# Mutating a minibinder against a Chitinophaga cAMP-binding domain

The target is a Chitinophaga cAMP-binding domain, from CRP or a regulatory subunit of cAMP-dependent protein kinases.

Target sequence: MEAFRHFLESFHPVPAEDWQLLSAGLSVSPVKEGAVLLREGKIARELYFICDGILRLVKRTPEGEDITMFFLKENKCAVVLDSFSQEIPSQYSLEAACDAMVIALRKDYLLRLYEEIPYLRSLVDSITQQGLLEKIHTRNAYMGLDATRRYQHFLEQEPDIVARVPLSDIASFLGITQQSLSRIRKNLHT

Starting binder: MEEEYTEEEIDEIFNEQDPLLGEIFEVLKEKGFLPIVFPGMDYEDGYYRSIIIEVYDEDGNIIIEIAEKIPLSELKERTKELLEKVKKLKQ

This is the structural model for those sequences.
């Protein structure tokens, strides 16, 4: 709860009475590795905040192979923005990449609070816009790199994710096979 | 056994494609789009690489989506074709 309040306050001051209204609509729950918080094809009706652990956004092929599009770690919001904002079927699943603790805020409750908290809509828009730009920036830093350089960049930028999620999730994020990742790791591990 | 690849052959095929993906990204960015270009992997029914391009508007909606599953034997050529298509997109 306090981590989420501090996260919100990095964007806009949140007076105690507004926090009371916000916190009344929050649910905190543990999730196990592999748990599906939002299944592809469903409408995103909740915004999540990650207290502990790592989530991932995934697209799946018809054959059941997954493509890890993004990792999302502690002190970040997790949402499929177009599905949440437009109430359309999500193109991604949102899943726990390891055991995690999340705070959920339902959209229907959030919409009611917009009428009571004048700055809240702008605050949520800022949070979701920054989250989109962060995803775009993070992903695009890998463009033009070969597989070894992509893994080295991932190690440099996300050492805490490397230690905490399955190698198969990392390989799909890097756009390589797990066998190729294992070989790259072996060759770099002098 | 027509399309069996060693791990080293797969790495070489991907390393030939990855600069082309970088070019696609730069063309989209130069046109003023907010692009994400994702290389993926799909082995289950053969040797393929998925390419996903998502272009966002300022509100976070996807306004252009290209998703292709490409056999490794065709990867370089079809990625070049995709680059040429992207060059022709209007803002």
């Amino acid at each position: 709860m306090e981590a989420f309040r501090h996260f919100l306050e990095s964007f806009h001051p949140v007076p105690a009475e507004d926090w009371q209204l916000l916190s009344a609509g929050l649910s905190v729950s543990p999730v196990k590795e592999g748990a599906v918080l939002l299944r592809e094809g469903k409408i995103a009706r909740e915004l999540y905040f990650i207290c502990d652990g790592i989530l991932r956004l995934v697209k799946r092929t018809p054959e059941g192979e997954d493509i890890t599009m993004f990792f999302l770690k502690e002190n970040k919001c997790a949402v499929v923005l177009d599905s949440f904002s437009q109430e359309i079927p999500s193109q991604y699943s949102l899943e726990a990449a390891c055991d995690a603790m999340v705070i959920a805020l339902r959209k229907d409750y959030l919409l009611r609070l917009y009428e009571e908290i004048p700055y809240l809509r702008s605050l949520v828009d800022s949070i979701t816009q920054q989250g989109l730009l962060e995803k775009i920036h993070t992903r695009n830093a890998y463009m033009g790199l070969d597989a070894t350089r992509r893994y080295q960049h991932f190690l440099e930028q996300e050492p805490d994710i490397v230690a905490r999620v399955p190698l198969s999730d990392i390989a799909s994020f890097l756009g390589i096979t797990q066998q190729s990742l294992s070989r790259i790791r072996k060759n770099l591990h002098t | 056994m027509e399309e069996e690849y060693t791990e080293e052959e797969i790495d070489e095929i991907f390393n030939e494609q990855d600069p082309l993906l970088g070019e696609i990204f730069e063309v989209l960015k130069e046109k003023g789009f907010l692009p994400i270009v994702f290389p993926g992997m799909d082995y289950e029914d053969g040797y393929y690489r998925s390419i996903i391009i998502e272009v966002y508007d300022e509100d976070g909606n996807i306004i252009i989506e290209i998703a292709e599953k490409i056999p490794l034997s065709e990867l370089k050529e079809r990625t070049k074709e995709l680059l040429e298509k992207v060059k022709k997109l209007k803002q």

Every structure and outcome here is a computed prediction, and none has been measured.

## E44G and A67F

Binder loop residue Glu44 sits near the like-charged target Glu65, while Ala67 in strand 3 makes no lasting contact. What do glycine and phenylalanine do here?

Result: The variant is predicted to bind more tightly and becomes the baseline, the design that later mutations build on. Phe67 rests against target Ile67. Added hydrophobic contact and reduced repulsion may both contribute.

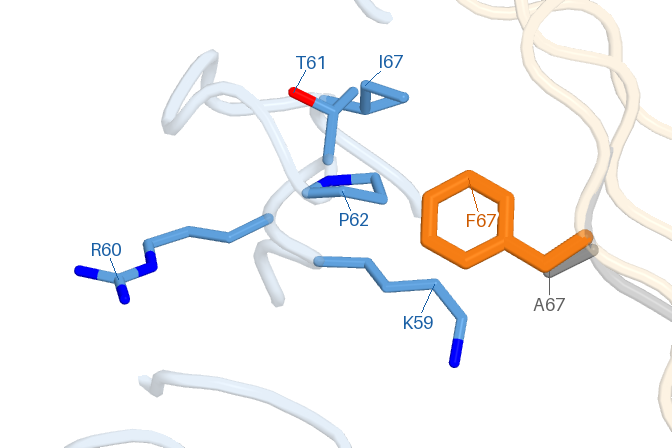
A67F near target Lys59, Thr61 and Ile67, with the old side chain gray, the new one orange and target residues blue. Here and below, any dashes link polar atoms that lie close in one sampled model; the text follows the consensus of the predictions, so the two can differ.

## D18I, I36S and K69Y

Binder Asp18 (helix 1) and Lys69 (strand 3) form salt bridges with target Arg150 and Glu63. Ile36 (strand 1) lies against target Phe70, Ile136 and Arg139. Can different chemistry replace these contacts?

Result: The predicted effect is negative, so the baseline stays. Ile18 meets target Gly144 and Asp146, Ser36 hydrogen-bonds to target Arg139, and Tyr69 lies along target Thr61 to Glu63. These probably cannot repay the lost salt bridges and hydrophobic packing.

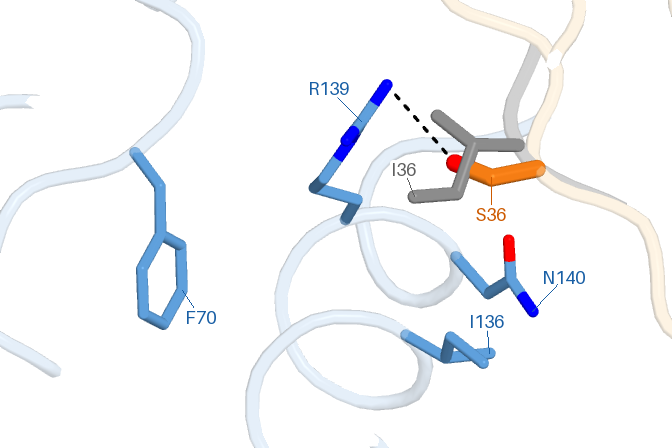
I36S beside target Phe70, Ile136 and Arg139.

## F25R and F38G

Binder Phe25 (helix 1) touches target Asn140 and Met143, and Phe38 (strand 1) nestles among target Ile67, Met69, Arg139 and Phe173. What happens without these rings?

Result: Binding is predicted to weaken, and the variant is dropped. Arg25 keeps the same partners, but Gly38 only grazes target Met143. The vacated space may matter, as may placing a charge beside methionine.

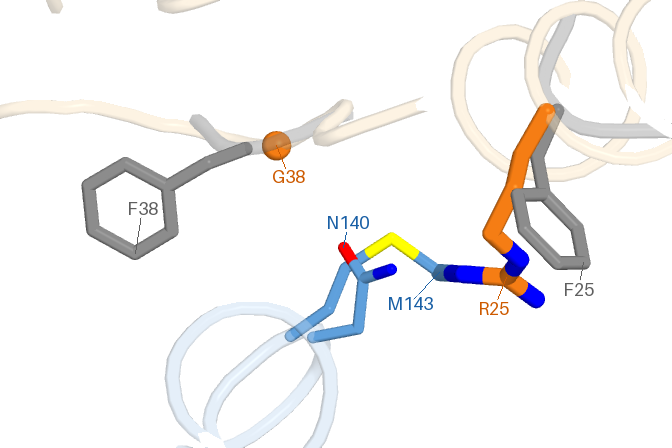
F38G and F25R near target Asn140 and Met143, with the old binder overlaid on the new pose.

## E7R, F25Y and R49E

Binder Glu7 (helix 1) touches target Gln179, and Phe25 touches target Asn140 and Met143. Arg49 (strand 2) hydrogen-bonds to the target Gly175 backbone, near target Arg150. How do two charge reversals and an added hydroxyl fare?

Result: They are predicted to destabilize the complex greatly and are discarded. The binder shifts, Arg7 and Glu49 hold no lasting contacts, and Tyr25 loses target Met143. Salt bridges from binder Asp11 and Asp18 also disappear, suggesting that helix 1 loses its anchoring.

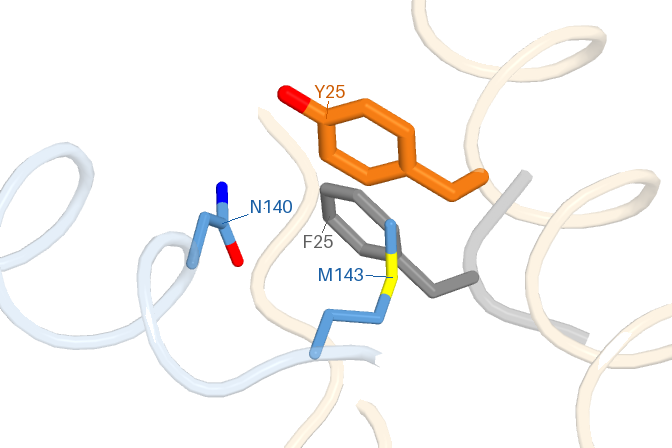
F25Y beside target Asn140 and Met143.

## N15Y and F67I

Binder Asn15 (helix 1) brushes target Asp146 and Ala147, while Phe67 rests on target Ile67. What follows from adding one ring and removing another?

Result: This variant is predicted to bind more weakly, leaving the baseline in place. Tyr15 finds no regular partner, and binder Ile67 just reaches target Lys59. Isoleucine may be too short to reproduce the ring's packing.

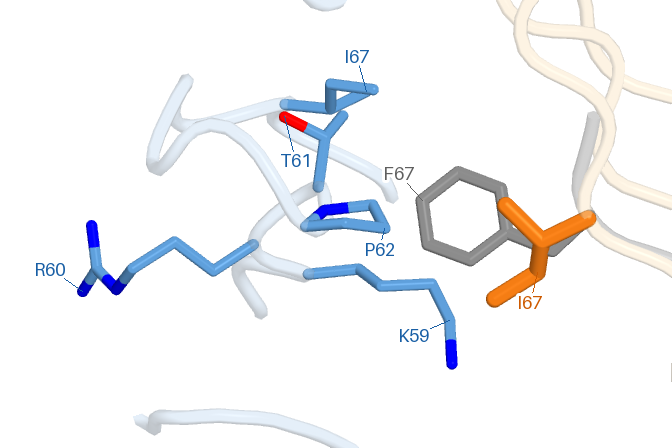
F67I near target Lys59, Thr61 and Ile67.

## L34A, D42E and Y43L

Binder Leu34 (strand 1) grazes target Ile136. In the loop, Asp42 touches target Thr61 and Glu65, and Tyr43 brushes target Glu65 and Thr177. Does resizing these side chains matter?

Result: The combination is predicted to be harmful and is not kept. Ala34 still grazes target Ile136, Glu42 meets target Thr177, and Leu43 lies against target Glu63 and Glu65. That acidic patch may suit leucine poorly, though the contacts give no clear cause.

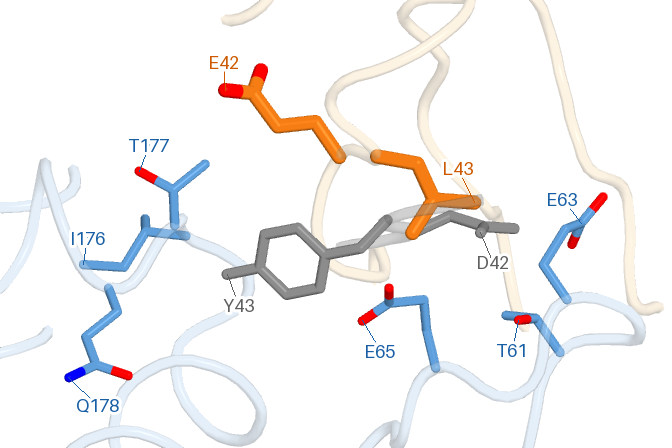
Y43L and D42E near target Glu63, Glu65 and Thr177.

## F38K, I52V and G60L

Binder Phe38 contacts target Ile67, Met69, Arg139 and Phe173, and Ile52 (strand 2) contacts target Lys59, Ile67 and Met69. Loop residue Gly60 skims target Leu81, Asp82 and Leu132. What do lysine, valine and leucine bring?

Result: Together they are predicted to strengthen binding, giving a new baseline. Lys38 keeps the ring's partners and hydrogen-bonds to the target Ser172 backbone, despite nearby Arg139. Val52 retains target Lys59 and Met69, while Leu60 covers target Gln129, Leu132 and Leu133. The added hydrogen bond and hydrophobic coverage are both plausible contributors.

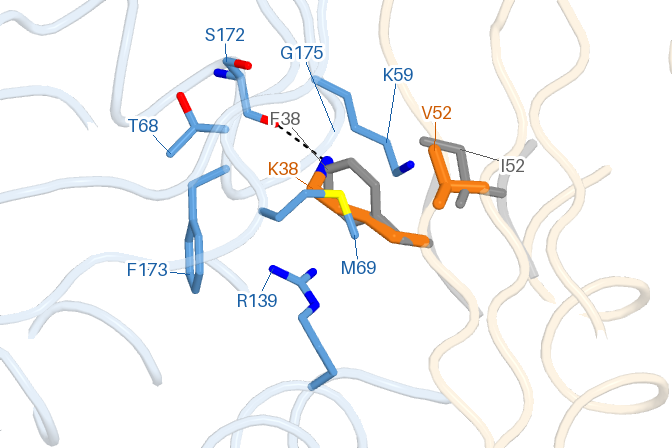
F38K and I52V among target Lys59, Met69, Arg139 and Ser172.

## F25V and E54K

Binder Phe25 spans target Asn140 and Met143. Glu54 (strand 2) pairs with target Lys59 and hydrogen-bonds to target Tyr92. How does the complex respond to a smaller side chain and a reversed charge?

Result: The predicted effect is strongly negative, and the baseline stands. Val25 touches only target Met143. Lys54 hydrogen-bonds to target Gln91 and Tyr92, but target Lys59 loses its salt bridges to binder positions 54 and 65. A positive charge probably fits badly beside that lysine.

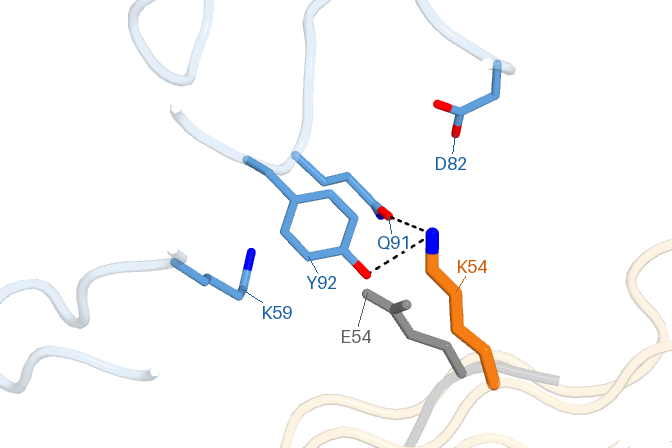
E54K near target Lys59, Gln91 and Tyr92.

## K38F, D42S and L60G

Binder Lys38 bonds to the target Ser172 backbone, Leu60 covers target Gln129, Leu132 and Leu133, and Asp42 now only brushes target Thr177. What if two reversions accompany a serine?

Result: Predicted binding is about unchanged, and the baseline stays. Phe38 touches target Met69 and Arg139, Gly60 makes little contact, and Ser42 hydrogen-bonds to target Glu65. A gain from serine might offset losses from the reversions.

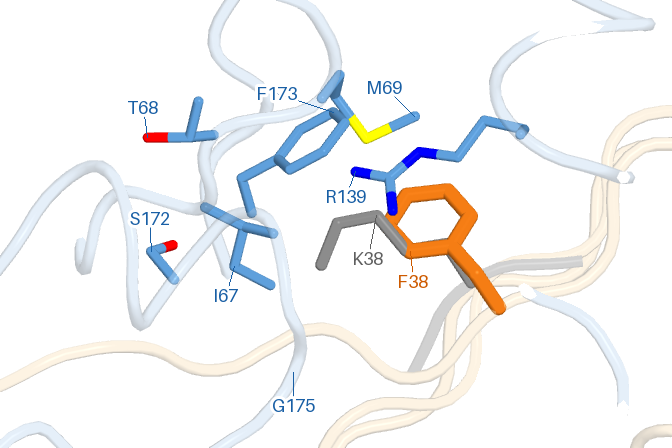
K38F among target Met69, Arg139 and Ser172.

## M41L, D42Y and F67E

Binder loop residue Met41 touches target Ser172 and Ile176, and Asp42 grazes target Thr177. Phe67 lies across target Lys59, Arg60, Thr61 and Ile67. What does replacing all three do?

Result: The set is predicted to be harmless but offers no gain, so it is left behind. Leu41 moves to target Glu65, Asp66 and Ile67, Tyr42 leans on target Thr177, and Glu67 makes only glancing contacts. New loop packing may compensate for losing Phe67.

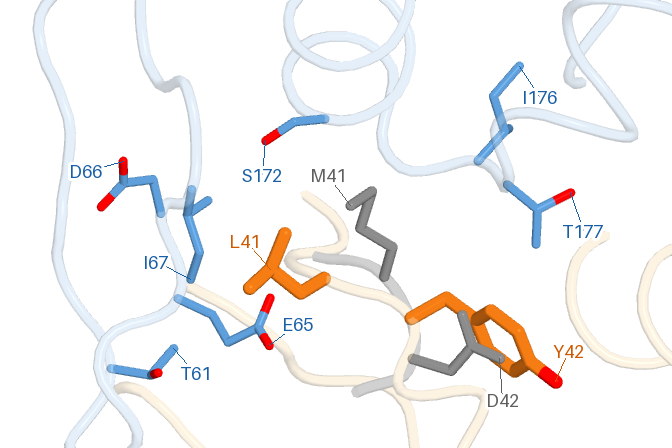
M41L and D42Y near target Glu65, Ile67 and Thr177.

## F14H, G22K and D42S

In binder helix 1, Phe14 skims target Gly175 and Ile176, and Gly22 skims target Met143. Asp42 lightly touches target Thr177. What comes of mutating these positions?

Result: The mutations are predicted to stabilize the complex and join the baseline. His14 and Lys22 remain peripheral, while Ser42 settles against target Glu65. Binder Lys38 gains a hydrogen bond to the target Phe173 backbone, and the Met41 backbone gains one to target Ser172. Removing an acid near Glu65 may help seat the loop, although serine is never tested alone.

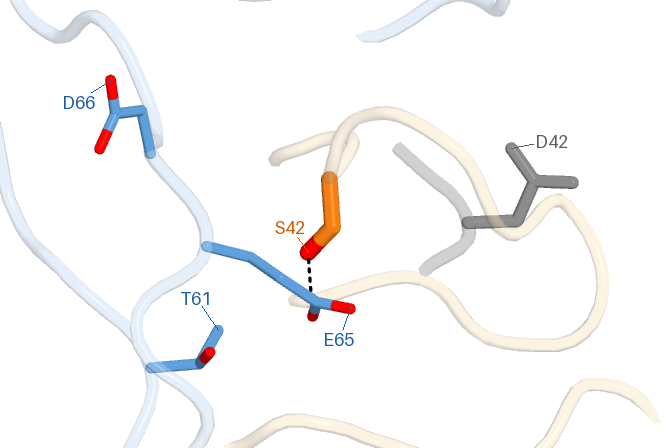
D42S near target Thr61, Glu65 and Asp66, with the old binder overlaid on the new pose.

## D11S and S42K

Binder Asp11 (helix 1) hydrogen-bonds to target Ser180 and pairs with target Arg183. Ser42 touches target Glu65. What is the effect of removing an acid and adding a base?

Result: Weaker binding is predicted, so neither mutation is kept. Ser11 loses both partners. Lys42 touches target Glu65 and bonds to it through its own backbone, without a salt bridge. Losing the Asp11 anchor is a likely cost.

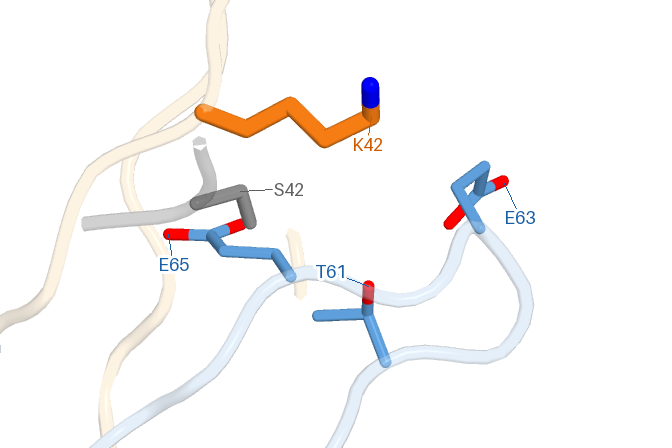
S42K near target Glu63 and Glu65, with the old binder overlaid on the new pose.

## K38G and E54S

Binder Lys38 lies against target Met69 and Arg139 and bonds to the backbone of target Ser172 and Phe173. Glu54 engages target Lys59 and Tyr92. What happens when both are shortened?

Result: The predicted effect is roughly neutral, and the baseline is retained. Both new residues make only faint contact, while binder Pro39 gains a backbone hydrogen bond to target Arg139 and touches target Gly175. This may compensate, but the contacts do not fully explain the tolerance.

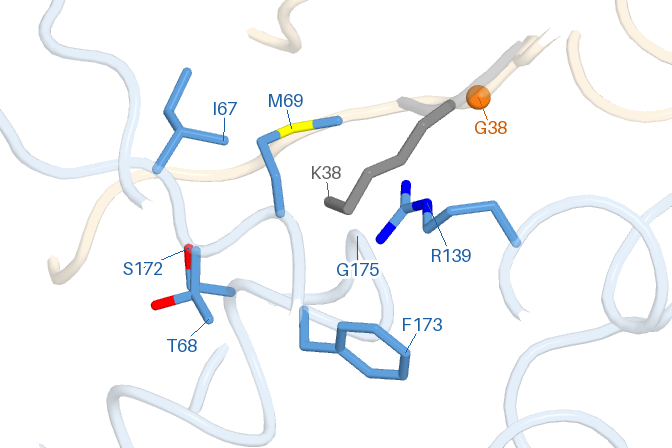
K38G among target Met69, Arg139 and Phe173.

## V52Y, Y56K and L60Y

In binder strand 2, Val52 touches target Lys59 and Met69, and Tyr56 touches target Leu132 and Ile136. Leu60 covers target Gln129, Leu132 and Leu133. How do two tyrosines and a lysine fare?

Result: The variant is predicted to bind far more weakly and is dropped. Tyr52 adds target Tyr92, Lys56 trades its packing for a salt bridge with target Asp82, and Tyr60 loses target Leu133. Uncovering the target's hydrophobic helix face probably contributes.

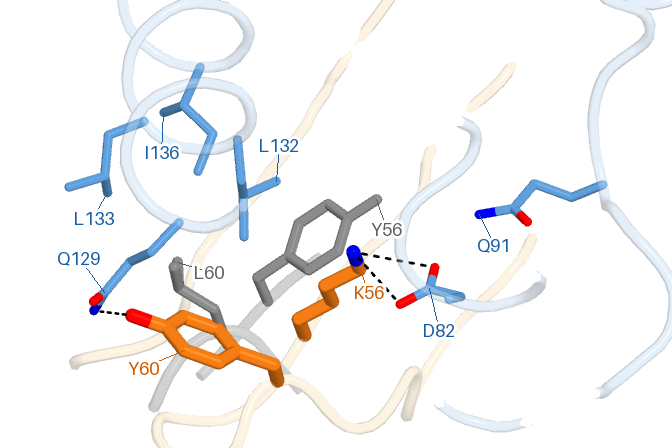
L60Y and Y56K near target Asp82, Leu132, Leu133 and Ile136.

## E7K, K38R and I62V

Binder Glu7 touches target Gln179 and pairs with target Arg183. Lys38 bonds to the backbone of target Ser172 and Phe173, and loop residue Ile62 grazes target Asp82 and Gln91. What does a charge reversal do alongside two conservative mutations?

Result: They are predicted to weaken binding and are not adopted. Arg38 keeps the bond to target Ser172 but loses Phe173, and Lys7 and Val62 make little contact. Binder Asp11 and Asp18 lose their salt bridges too, suggesting that lysine near target Arg183 unsettles helix 1.

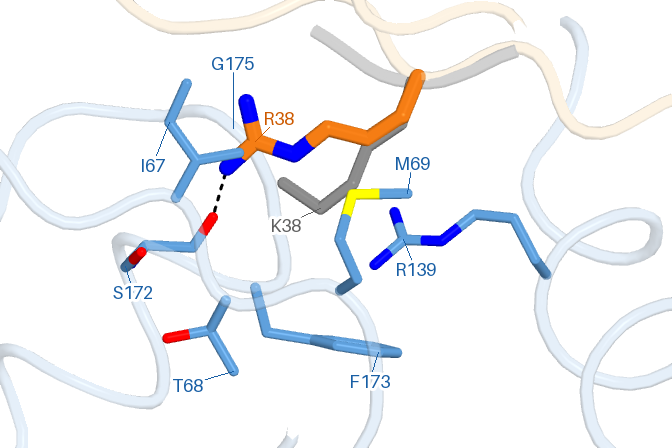
K38R among target Met69, Arg139, Ser172 and Phe173.

## The final design and what the predictions favor

The best design carries F14H, G22K, F38K, D42S, E44G, I52V, G60L and A67F. It is predicted to bind far more tightly than the start, with a confidently modelled interface.

Final binder: MEEEYTEEEIDEIHNEQDPLLKEIFEVLKEKGFLPIVKPGMSYGDGYYRSIVIEVYDEDLNIIIEIFEKIPLSELKERTKELLEKVKKLKQ

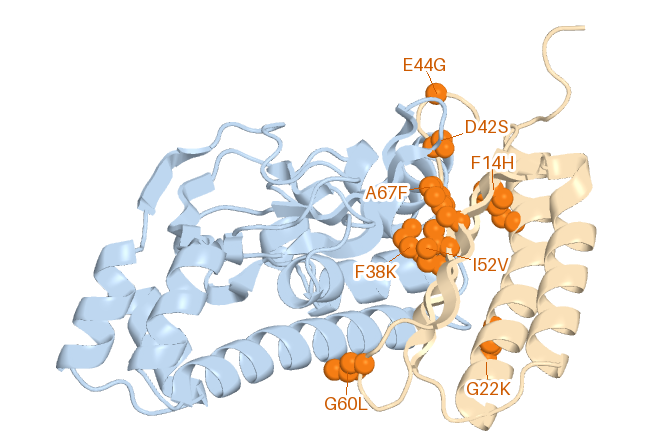
The final complex, with the target pale blue, the binder pale orange and mutated side chains as orange spheres.

Because mutations come in groups, preferences at single positions are inferences. The predictions favor acids at binder positions 7, 11 and 18, facing target Arg183 and Arg150. They also favor hydrophobic coverage: Phe25 on target Met143, Ile36 on target Phe70 and Ile136, Val52 on target Met69, and Tyr56 and Leu60 along target Leu132, Leu133 and Ile136. Small, uncharged residues at binder positions 42 and 44 appear to suit the surface around target Glu65.

Binder Lys38, Glu54 and Phe67 make substantial contacts, yet each is replaceable in some combination. The predictions disfavor variants that put a positive charge at 7 or 54, remove the acids at 11 or 18, or replace Phe25, Ile36 or Tyr56, even when new polar contacts appear.